# Mutating a nanobody against a head decoration protein

The target is the head decoration protein from Pseudomonadota: MTVLTQPPGMGDVLKYELNPNFTRESVTLLAGAAYPVGAVLGRITASGKYKLATSGGTDGAQTAAAVLLYAVDATAADASALVVTRGPAIVSKAALVFDATVDDPAKTVTKHGQLTALGIIPRDTA

The starting nanobody (VHH), numbered sequentially along its chain: QVQLAESGGGLVQPGGSLRLSCSASGGTSSIKKMGWYRQAPGKQRELVASIYLTPSGYTNYADSVKGRFTISRDNVEKRVYLEMNNLKPEDTAVYYCNAQDDTTQYWGQGTQVTVSS

Here is the predicted structure of the unmutated complex.
Amino acid sequence: MTVLTQPPGMGDVLKYELNPNFTRESVTLLAGAAYPVGAVLGRITASGKYKLATSGGTDGAQTAAAVLLYAVDATAADASALVVTRGPAIVSKAALVFDATVDDPAKTVTKHGQLTALGIIPRDTA
Amino acid sequence: QVQLAESGGGLVQPGGSLRLSCSASGGTSSIKKMGWYRQAPGKQRELVASIYLTPSGYTNYADSVKGRFTISRDNVEKRVYLEMNNLKPEDTAVYYCNAQDDTTQYWGQGTQVTVSS
């Protein structure tokens, strides 16, 4: 590997936030994945843990509920994470990352709508 | 208009390897994710692997190919590769390159991969 790249950071995804004390929460990410900055997460109703929000399913995570601010490696175990769960906030559409089940533009637009309902506004620019 | 060109398909024995390549050309600046789907005769098209062209480089794999297939990218050239190792007869399919922006997806013509015992 010889390509120099800047790792993604919070500023790549979170473009505006009125009050971080209100918009952010600490949550638990479900073990089994490495979660990137900008991951769109859903909350599993039974456990209260978060995972990548799915297209489909009935466990609660089929509805987008948060956006991840910092990369978290939960491959081996559950891990704490700082997320935006509500607005007023603006996130970059280009920086959002989705679960494999969100595999076409219509499903992506649905997730944007779910975030918008929380006051987390996806924008094309920045 | 975005155009996708695949290469690298062919005939290989079980346990063999192939490397697929796909390049995107045309108005490619908004492409966010690229990947590979496959379709065997009589079956539905299924995701094989995808990679985000965003800084995260996040990858997804179908369970059936994890540990055997690796997707990689060249963001500057809008090109992706699929390295397929330990190929099995059930991997036989037409493999299609896919590219997506937030509103549109684009498909290649497909390249045949045949794993023959």

All structures and binding effects described here are predicted by computation, not measured in a laboratory.

Step 1. Pro55→Tyr/Gln100→Lys is predicted to weaken binding to the target. In the starting design, our first parent, CDR2 Pro55 grazes target Pro8, and CDR3 Gln100 hydrogen-bonds to the backbone of target Asp103. The variant cannot be placed reliably, so its contacts are unknown. Trading a neutral amide for a charged amine may cost that bond, but the bulky tyrosine could also be responsible.

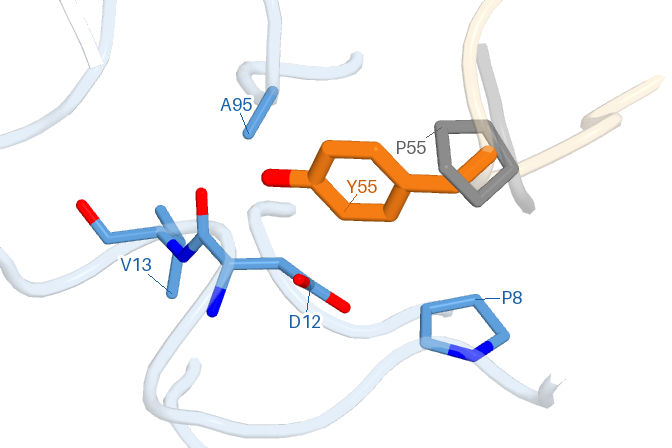
Pro55→Tyr laid onto the parent's pose near target Pro8 and Asp12, with the old side chain gray, the new one orange and target residues blue. Only one of the repeated predictions is pictured each time, with dashes for its possible hydrogen bonds; the discussion ignores those that don't recur across predictions.

Step 2. Flag on Tyr52→Leu/Pro55→His: a predicted affinity loss. In the parent's CDR2, Pro55 only skims target Pro8, whereas Tyr52 rests against target Val97 and hydrogen-bonds to the backbone of target Phe98. No dependable pose emerges for the variant. Leucine keeps the hydrophobic character but has no hydroxyl to offer, a plausible cause of the loss.

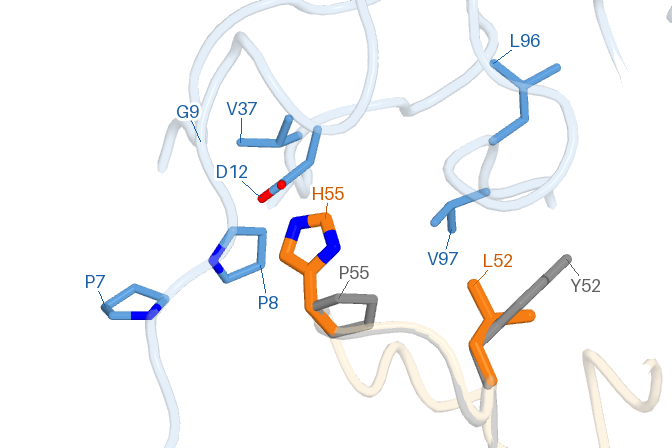
Tyr52→Leu/Pro55→His laid onto the parent's pose, with target Pro8, Asp12 and Val97.

Step 3. Consider Asp101→Gly/Thr104→Lys. Relative to the parent, predicted affinity is lowered. Both original CDR3 residues just brush target Pro105, and the variant's placement is uncertain. Such faint contacts do not explain the result. Glycine may loosen the loop, and together the mutations make it more positive.

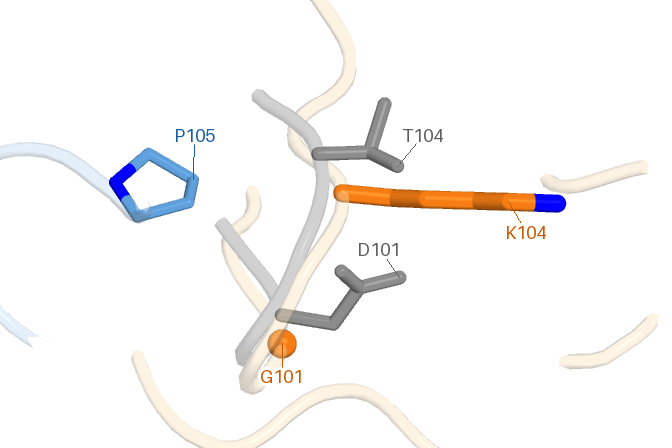
Asp101→Gly/Thr104→Lys beside target Pro105.

Step 4. For the Ser56→Leu/Tyr58→Met variant, predicted affinity falls. In the parent's CDR2, Ser56 lightly touches target Pro8 and Val97, while Tyr58 lies against target Pro36 and Val97. The variant has no trustworthy pose. Aromatic rings stack well on proline, so flexible methionine may be a poor substitute, though leucine could also crowd its neighbors.

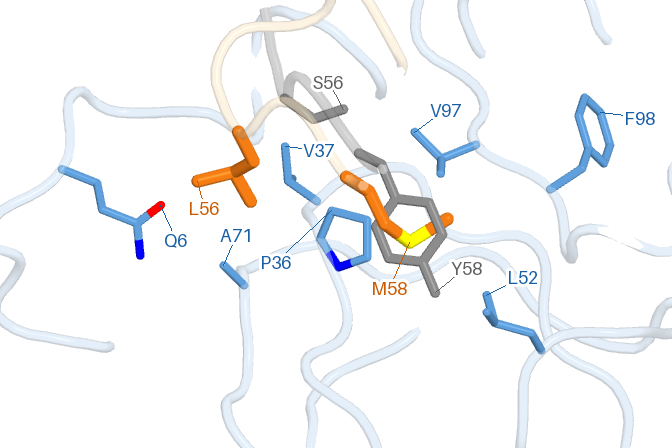
Ser56→Leu/Tyr58→Met with target Pro36, Leu52 and Val97.

Step 5. Lys32→Arg/Tyr58→Phe is predicted to strengthen binding. Phe58 keeps the contacts with target Pro36 and Val97 and adds target Leu52, suggesting that a ring without a hydroxyl suits this nonpolar patch. In CDR1, Lys32 had leaned on target Ala94 and hydrogen-bonded to the backbones of target Lys93 and Leu96; Arg32 only grazes Lys93 and Ala94. The contacts point toward Phe58, but neither mutation is tested alone. This variant becomes the parent.

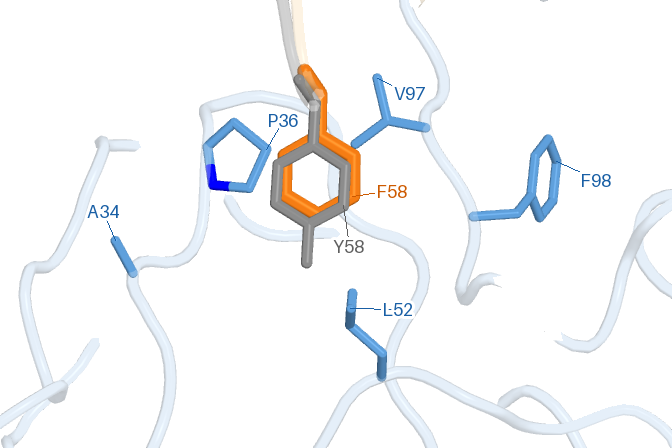
Tyr58→Phe with target Pro36, Leu52 and Val97.

Step 6. Flag on Ser30→Gly/Gln100→Met: essentially no change in predicted affinity. CDR1 position 30 makes no lasting target contact with either residue. Met100 gives up glutamine's hydrogen bond to the backbone of target Asp103 and settles against target Asp104 and Pro105. The binder's framework Tyr37 also loses its bond to that backbone. New packing may offset the lost polar contacts, and the parent is kept.

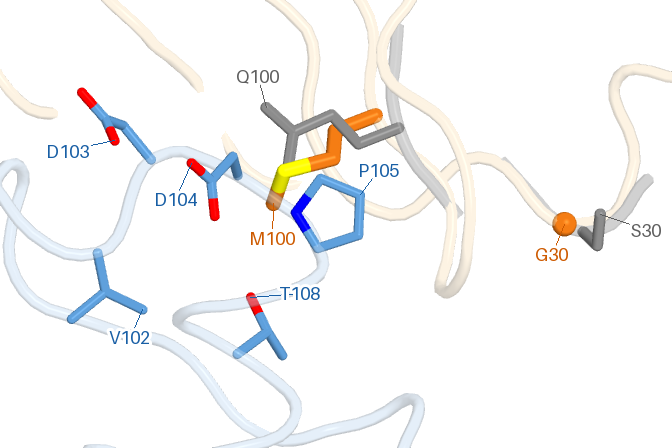
Ser30→Gly/Gln100→Met with target Asp103, Asp104 and Pro105.

Step 7. Consider Thr54→Asn/Pro55→Leu. Predicted affinity is raised by a large margin. In CDR2, Thr54 only skimmed target Ala94 and Val97, whereas Asn54 hydrogen-bonds to the backbone of Ala94. Pro55 has no steady contact in this parent, but Leu55 reaches target Asp12. The amide's longer polar reach and the release of proline's backbone constraint could both contribute. Both mutations are carried forward.

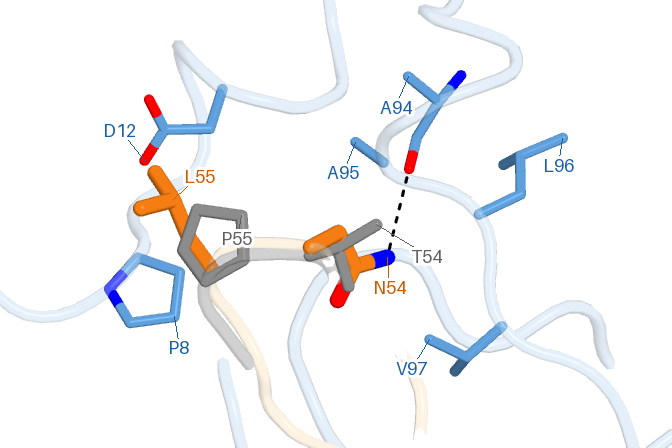
Thr54→Asn/Pro55→Leu with target Asp12, Ala94 and Val97.

Step 8. For the Tyr52→Ser/Asp102→Phe variant, predicted affinity falls sharply. The parent's Tyr52 still engages target Val97 and the Phe98 backbone, while its CDR3 Asp102 brushes target Lys93, Pro105 and Val109. The variant finds no reliable pose. Serine retains a hydroxyl but is probably too short to stand in for tyrosine, and phenylalanine adds bulk that may not fit.

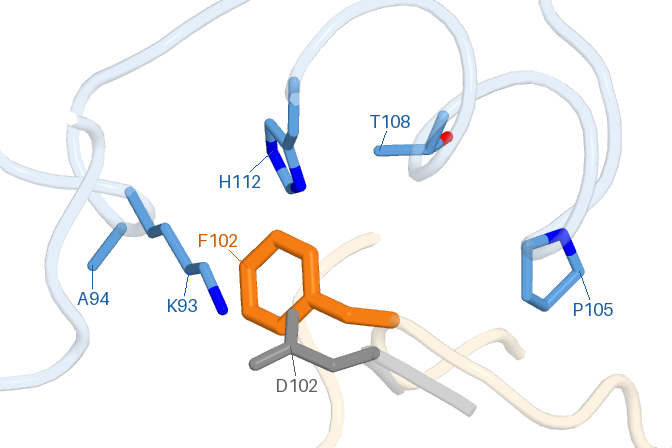
Asp102→Phe laid onto the parent's pose, with target Lys93, Pro105 and His112.

Step 9. Tyr52→Ser/Ser56→Gly is predicted to weaken binding greatly. The parent's Ser56 makes only glancing contact with target Pro36 and Val97, and again the variant cannot be placed with confidence. Ser52 has now accompanied large losses with different partners. That suggests tyrosine's ring and long reach to the target backbone matter, although glycine may also unsettle CDR2.

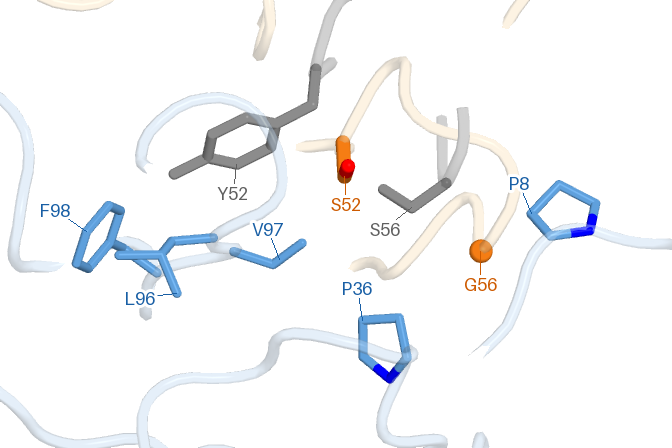
Tyr52→Ser/Ser56→Gly with target Pro36, Val97 and Phe98.

Step 10. Flag on Leu55→Gln/Ser56→Thr: a predicted affinity gain. Where Leu55 met target Asp12, Gln55 lies along target Pro8. Thr56 turns serine's glancing contacts into firm packing against target Pro8 and Pro36. Its extra methyl group plausibly fills space beside these nonpolar rings, while glutamine offers a contact surface with a water-compatible tip. The pair joins the parent.

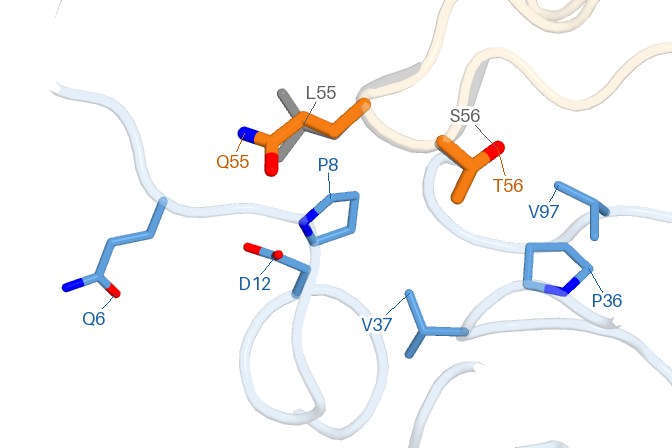
Leu55→Gln/Ser56→Thr with target Pro8, Asp12 and Pro36.

Step 11. Consider Tyr52→Glu/Thr56→Arg. Predicted affinity is lowered substantially, and the variant's pose is unresolved. The parent uses Tyr52 against target Val97 and the Phe98 backbone, and Thr56 against target Pro8 and Pro36. Both replacements bring charge to a largely nonpolar surface, where shedding water is costly. Glutamate also cannot normally donate a hydrogen bond as tyrosine can.

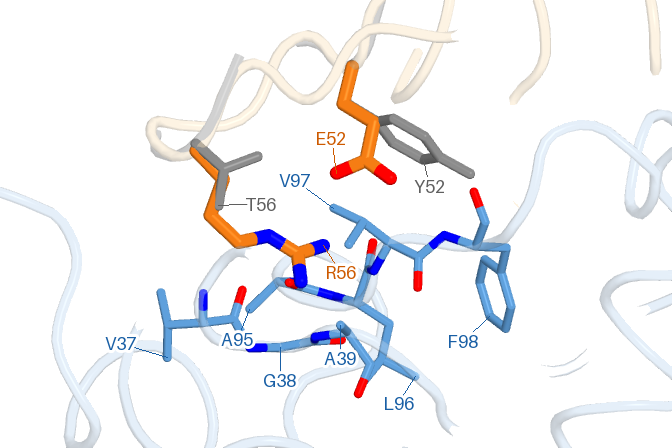
Tyr52→Glu/Thr56→Arg laid onto the parent's pose, with target Val37, Val97 and Phe98.

Step 12. For the Phe58→Glu/Asp102→Asn variant, predicted affinity falls steeply. In this parent, Asp102 sits near the like charge of target Asp124, so neutral asparagine might relieve some repulsion. Glu58, however, puts a carboxylate where the ring met target Pro36, Leu52 and Val97. That mismatch could outweigh any relief, but no dependable pose is available to check it.

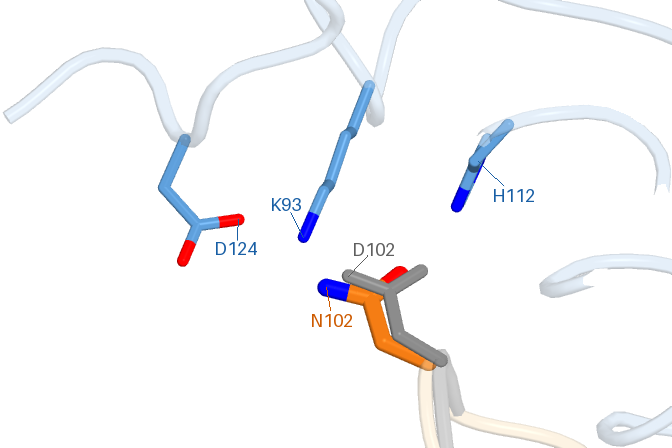
Asp102→Asn laid onto the parent's pose, with target Lys93, His112 and Asp124.

Step 13. Asn54→Met/Gln105→Asn is predicted to weaken binding severely. The parent's Asn54 hydrogen-bonds to the backbone of target Ala94, and its CDR3 Gln105 rests on target Pro105. The variant's placement is uncertain. Methionine's side chain cannot reproduce the amide's bond, and the shorter Asn105 may fall short of the proline, so either could account for the loss.

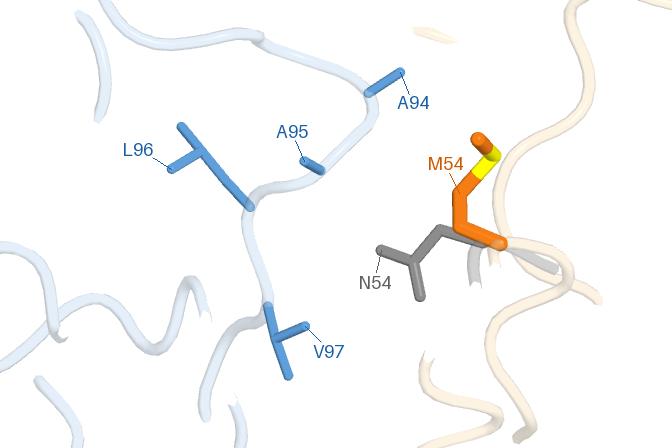
Asn54→Met with target Ala94, Ala95, Leu96 and Val97.

Step 14. Flag on Gln55→Asp/Phe58→Ile: a large predicted affinity loss. Gln55 covers target Pro8 in the parent, and Phe58 spans target Pro36, Leu52 and Val97. No convincing pose is found for the variant. Aspartate may be repelled by nearby target Asp12, while branched isoleucine, though hydrophobic, lacks the flat face of a ring.

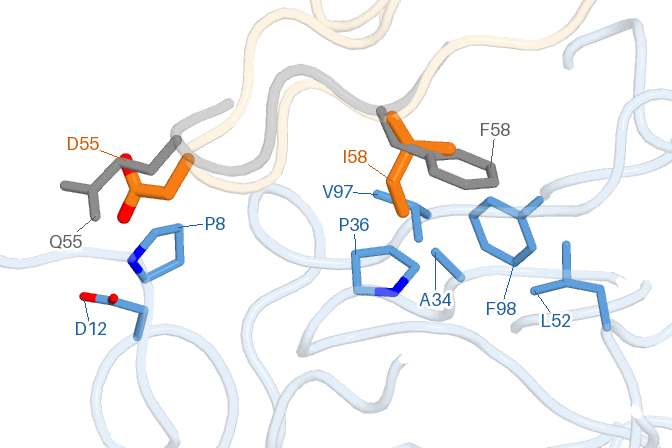
Gln55→Asp/Phe58→Ile laid onto the parent's pose, with target Pro8, Asp12, Pro36, Leu52 and Val97.

Step 15. Consider Phe58→Leu/Thr103→Val. Predicted affinity is lowered markedly, and the variant cannot be positioned reliably. The parent's CDR3 Thr103 hardly meets target Pro105, and valine has nearly the same shape. The likelier cause is therefore the loss of Phe58's ring from target Pro36, Leu52 and Val97. Together with the methionine and isoleucine variants, this suggests that hydrophobicity alone is insufficient there.

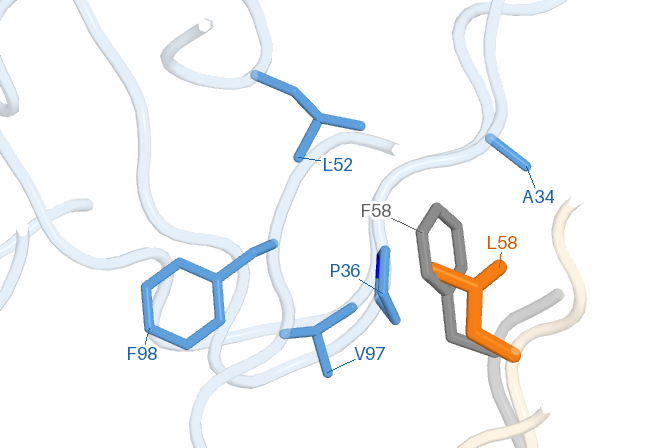
Phe58→Leu with target Pro36, Leu52 and Val97.

Step 16. For the Gln55→Leu/Gln105→Val variant, predicted affinity falls. Leu55 keeps contact with target Pro8, Val105 touches target Asp104 as well as Pro105, and binder Thr56 gains target Val97. Elsewhere, the binder's framework Tyr37 and Asn60 lose hydrogen bonds to the backbones of target Asp103 and Phe98, respectively, and binder Gln100 leaves target Asp104. The added packing apparently fails to pay for these losses, which shows why the whole interface needs checking after a mutation.

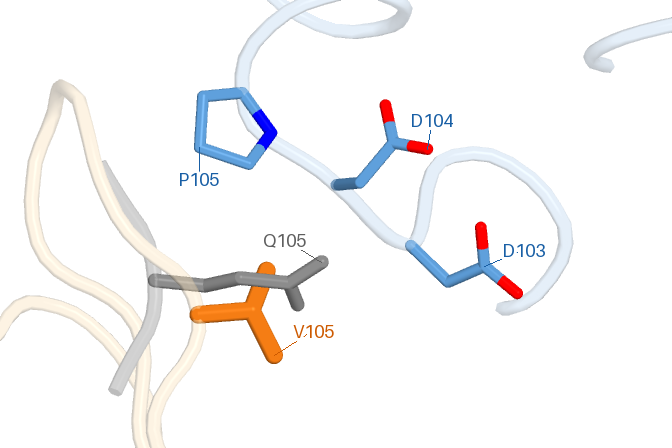
Gln105→Val with target Asp103, Asp104 and Pro105.

Step 17. Phe58→Trp/Asp102→Ile is predicted to weaken binding greatly. Tryptophan preserves aromatic character but may be too large for the space Phe58 occupies among target Pro36, Leu52 and Val97. Isoleucine removes the binder's negative charge near target Asp124 but puts a hydrophobic group in polar surroundings. The variant has no reliable pose, and the two effects cannot be separated.

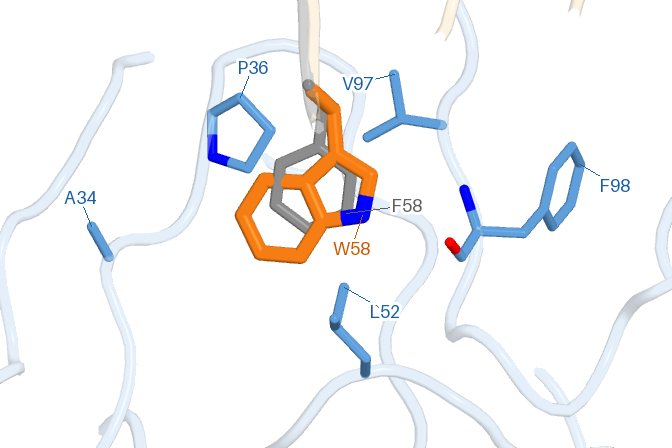
Phe58→Trp laid onto the parent's pose, with target Pro36, Leu52 and Val97.

The best design is the parent established in step 10, carrying Lys32→Arg/Thr54→Asn/Pro55→Gln/Ser56→Thr/Tyr58→Phe. It is predicted to bind far better than the starting nanobody, and its interface is modelled with confidence.

Final sequence: QVQLAESGGGLVQPGGSLRLSCSASGGTSSIRKMGWYRQAPGKQRELVASIYLNQTGFTNYADSVKGRFTISRDNVEKRVYLEMNNLKPEDTAVYYCNAQDDTTQYWGQGTQVTVSS

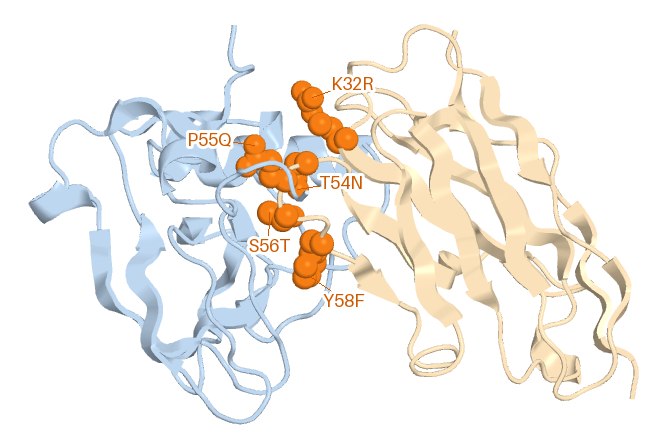
The final complex, with the target pale blue, the binder pale orange and side chains that differ from the start shown as orange spheres.

Against this target, the predictions favor a CDR2 that fits closely over a nonpolar patch and is anchored by backbone hydrogen bonds. They favor tyrosine at binder position 52, against target Val97 and the Phe98 backbone, and phenylalanine at 58, against target Pro36, Leu52 and Val97. Between these rings, the preferred residues are a short amide at 54 for the target Ala94 backbone, neutral glutamine at 55 for target Pro8, and compact threonine at 56 for target Pro8 and Pro36.

Polar residues complete the modelled interface. Binder Arg32 now rests on target Ala94 and forms a salt bridge with target Asp124. Binder Lys33 bonds to the target backbone at Val102, binder Tyr37 and Gln100 at Asp103, and binder Asn60 at Phe98. Binder Leu47 and Asn60 cover target Ala100, while binder Gln100 and Gln105 meet target Pro105.

The predictions disfavor removing either CDR2 ring, enlarging the one at 58, adding charge at binder positions 52, 55, 56 or 58, and giving up hydrogen bonds merely to add packing. Binder Asp102 looks unfavorable beside target Asp124, but every replacement accompanied the loss of Tyr52 or Phe58, so its role remains open. Because all mutations came in pairs, these preferences are inferences, firmest where a pattern recurs with different partners.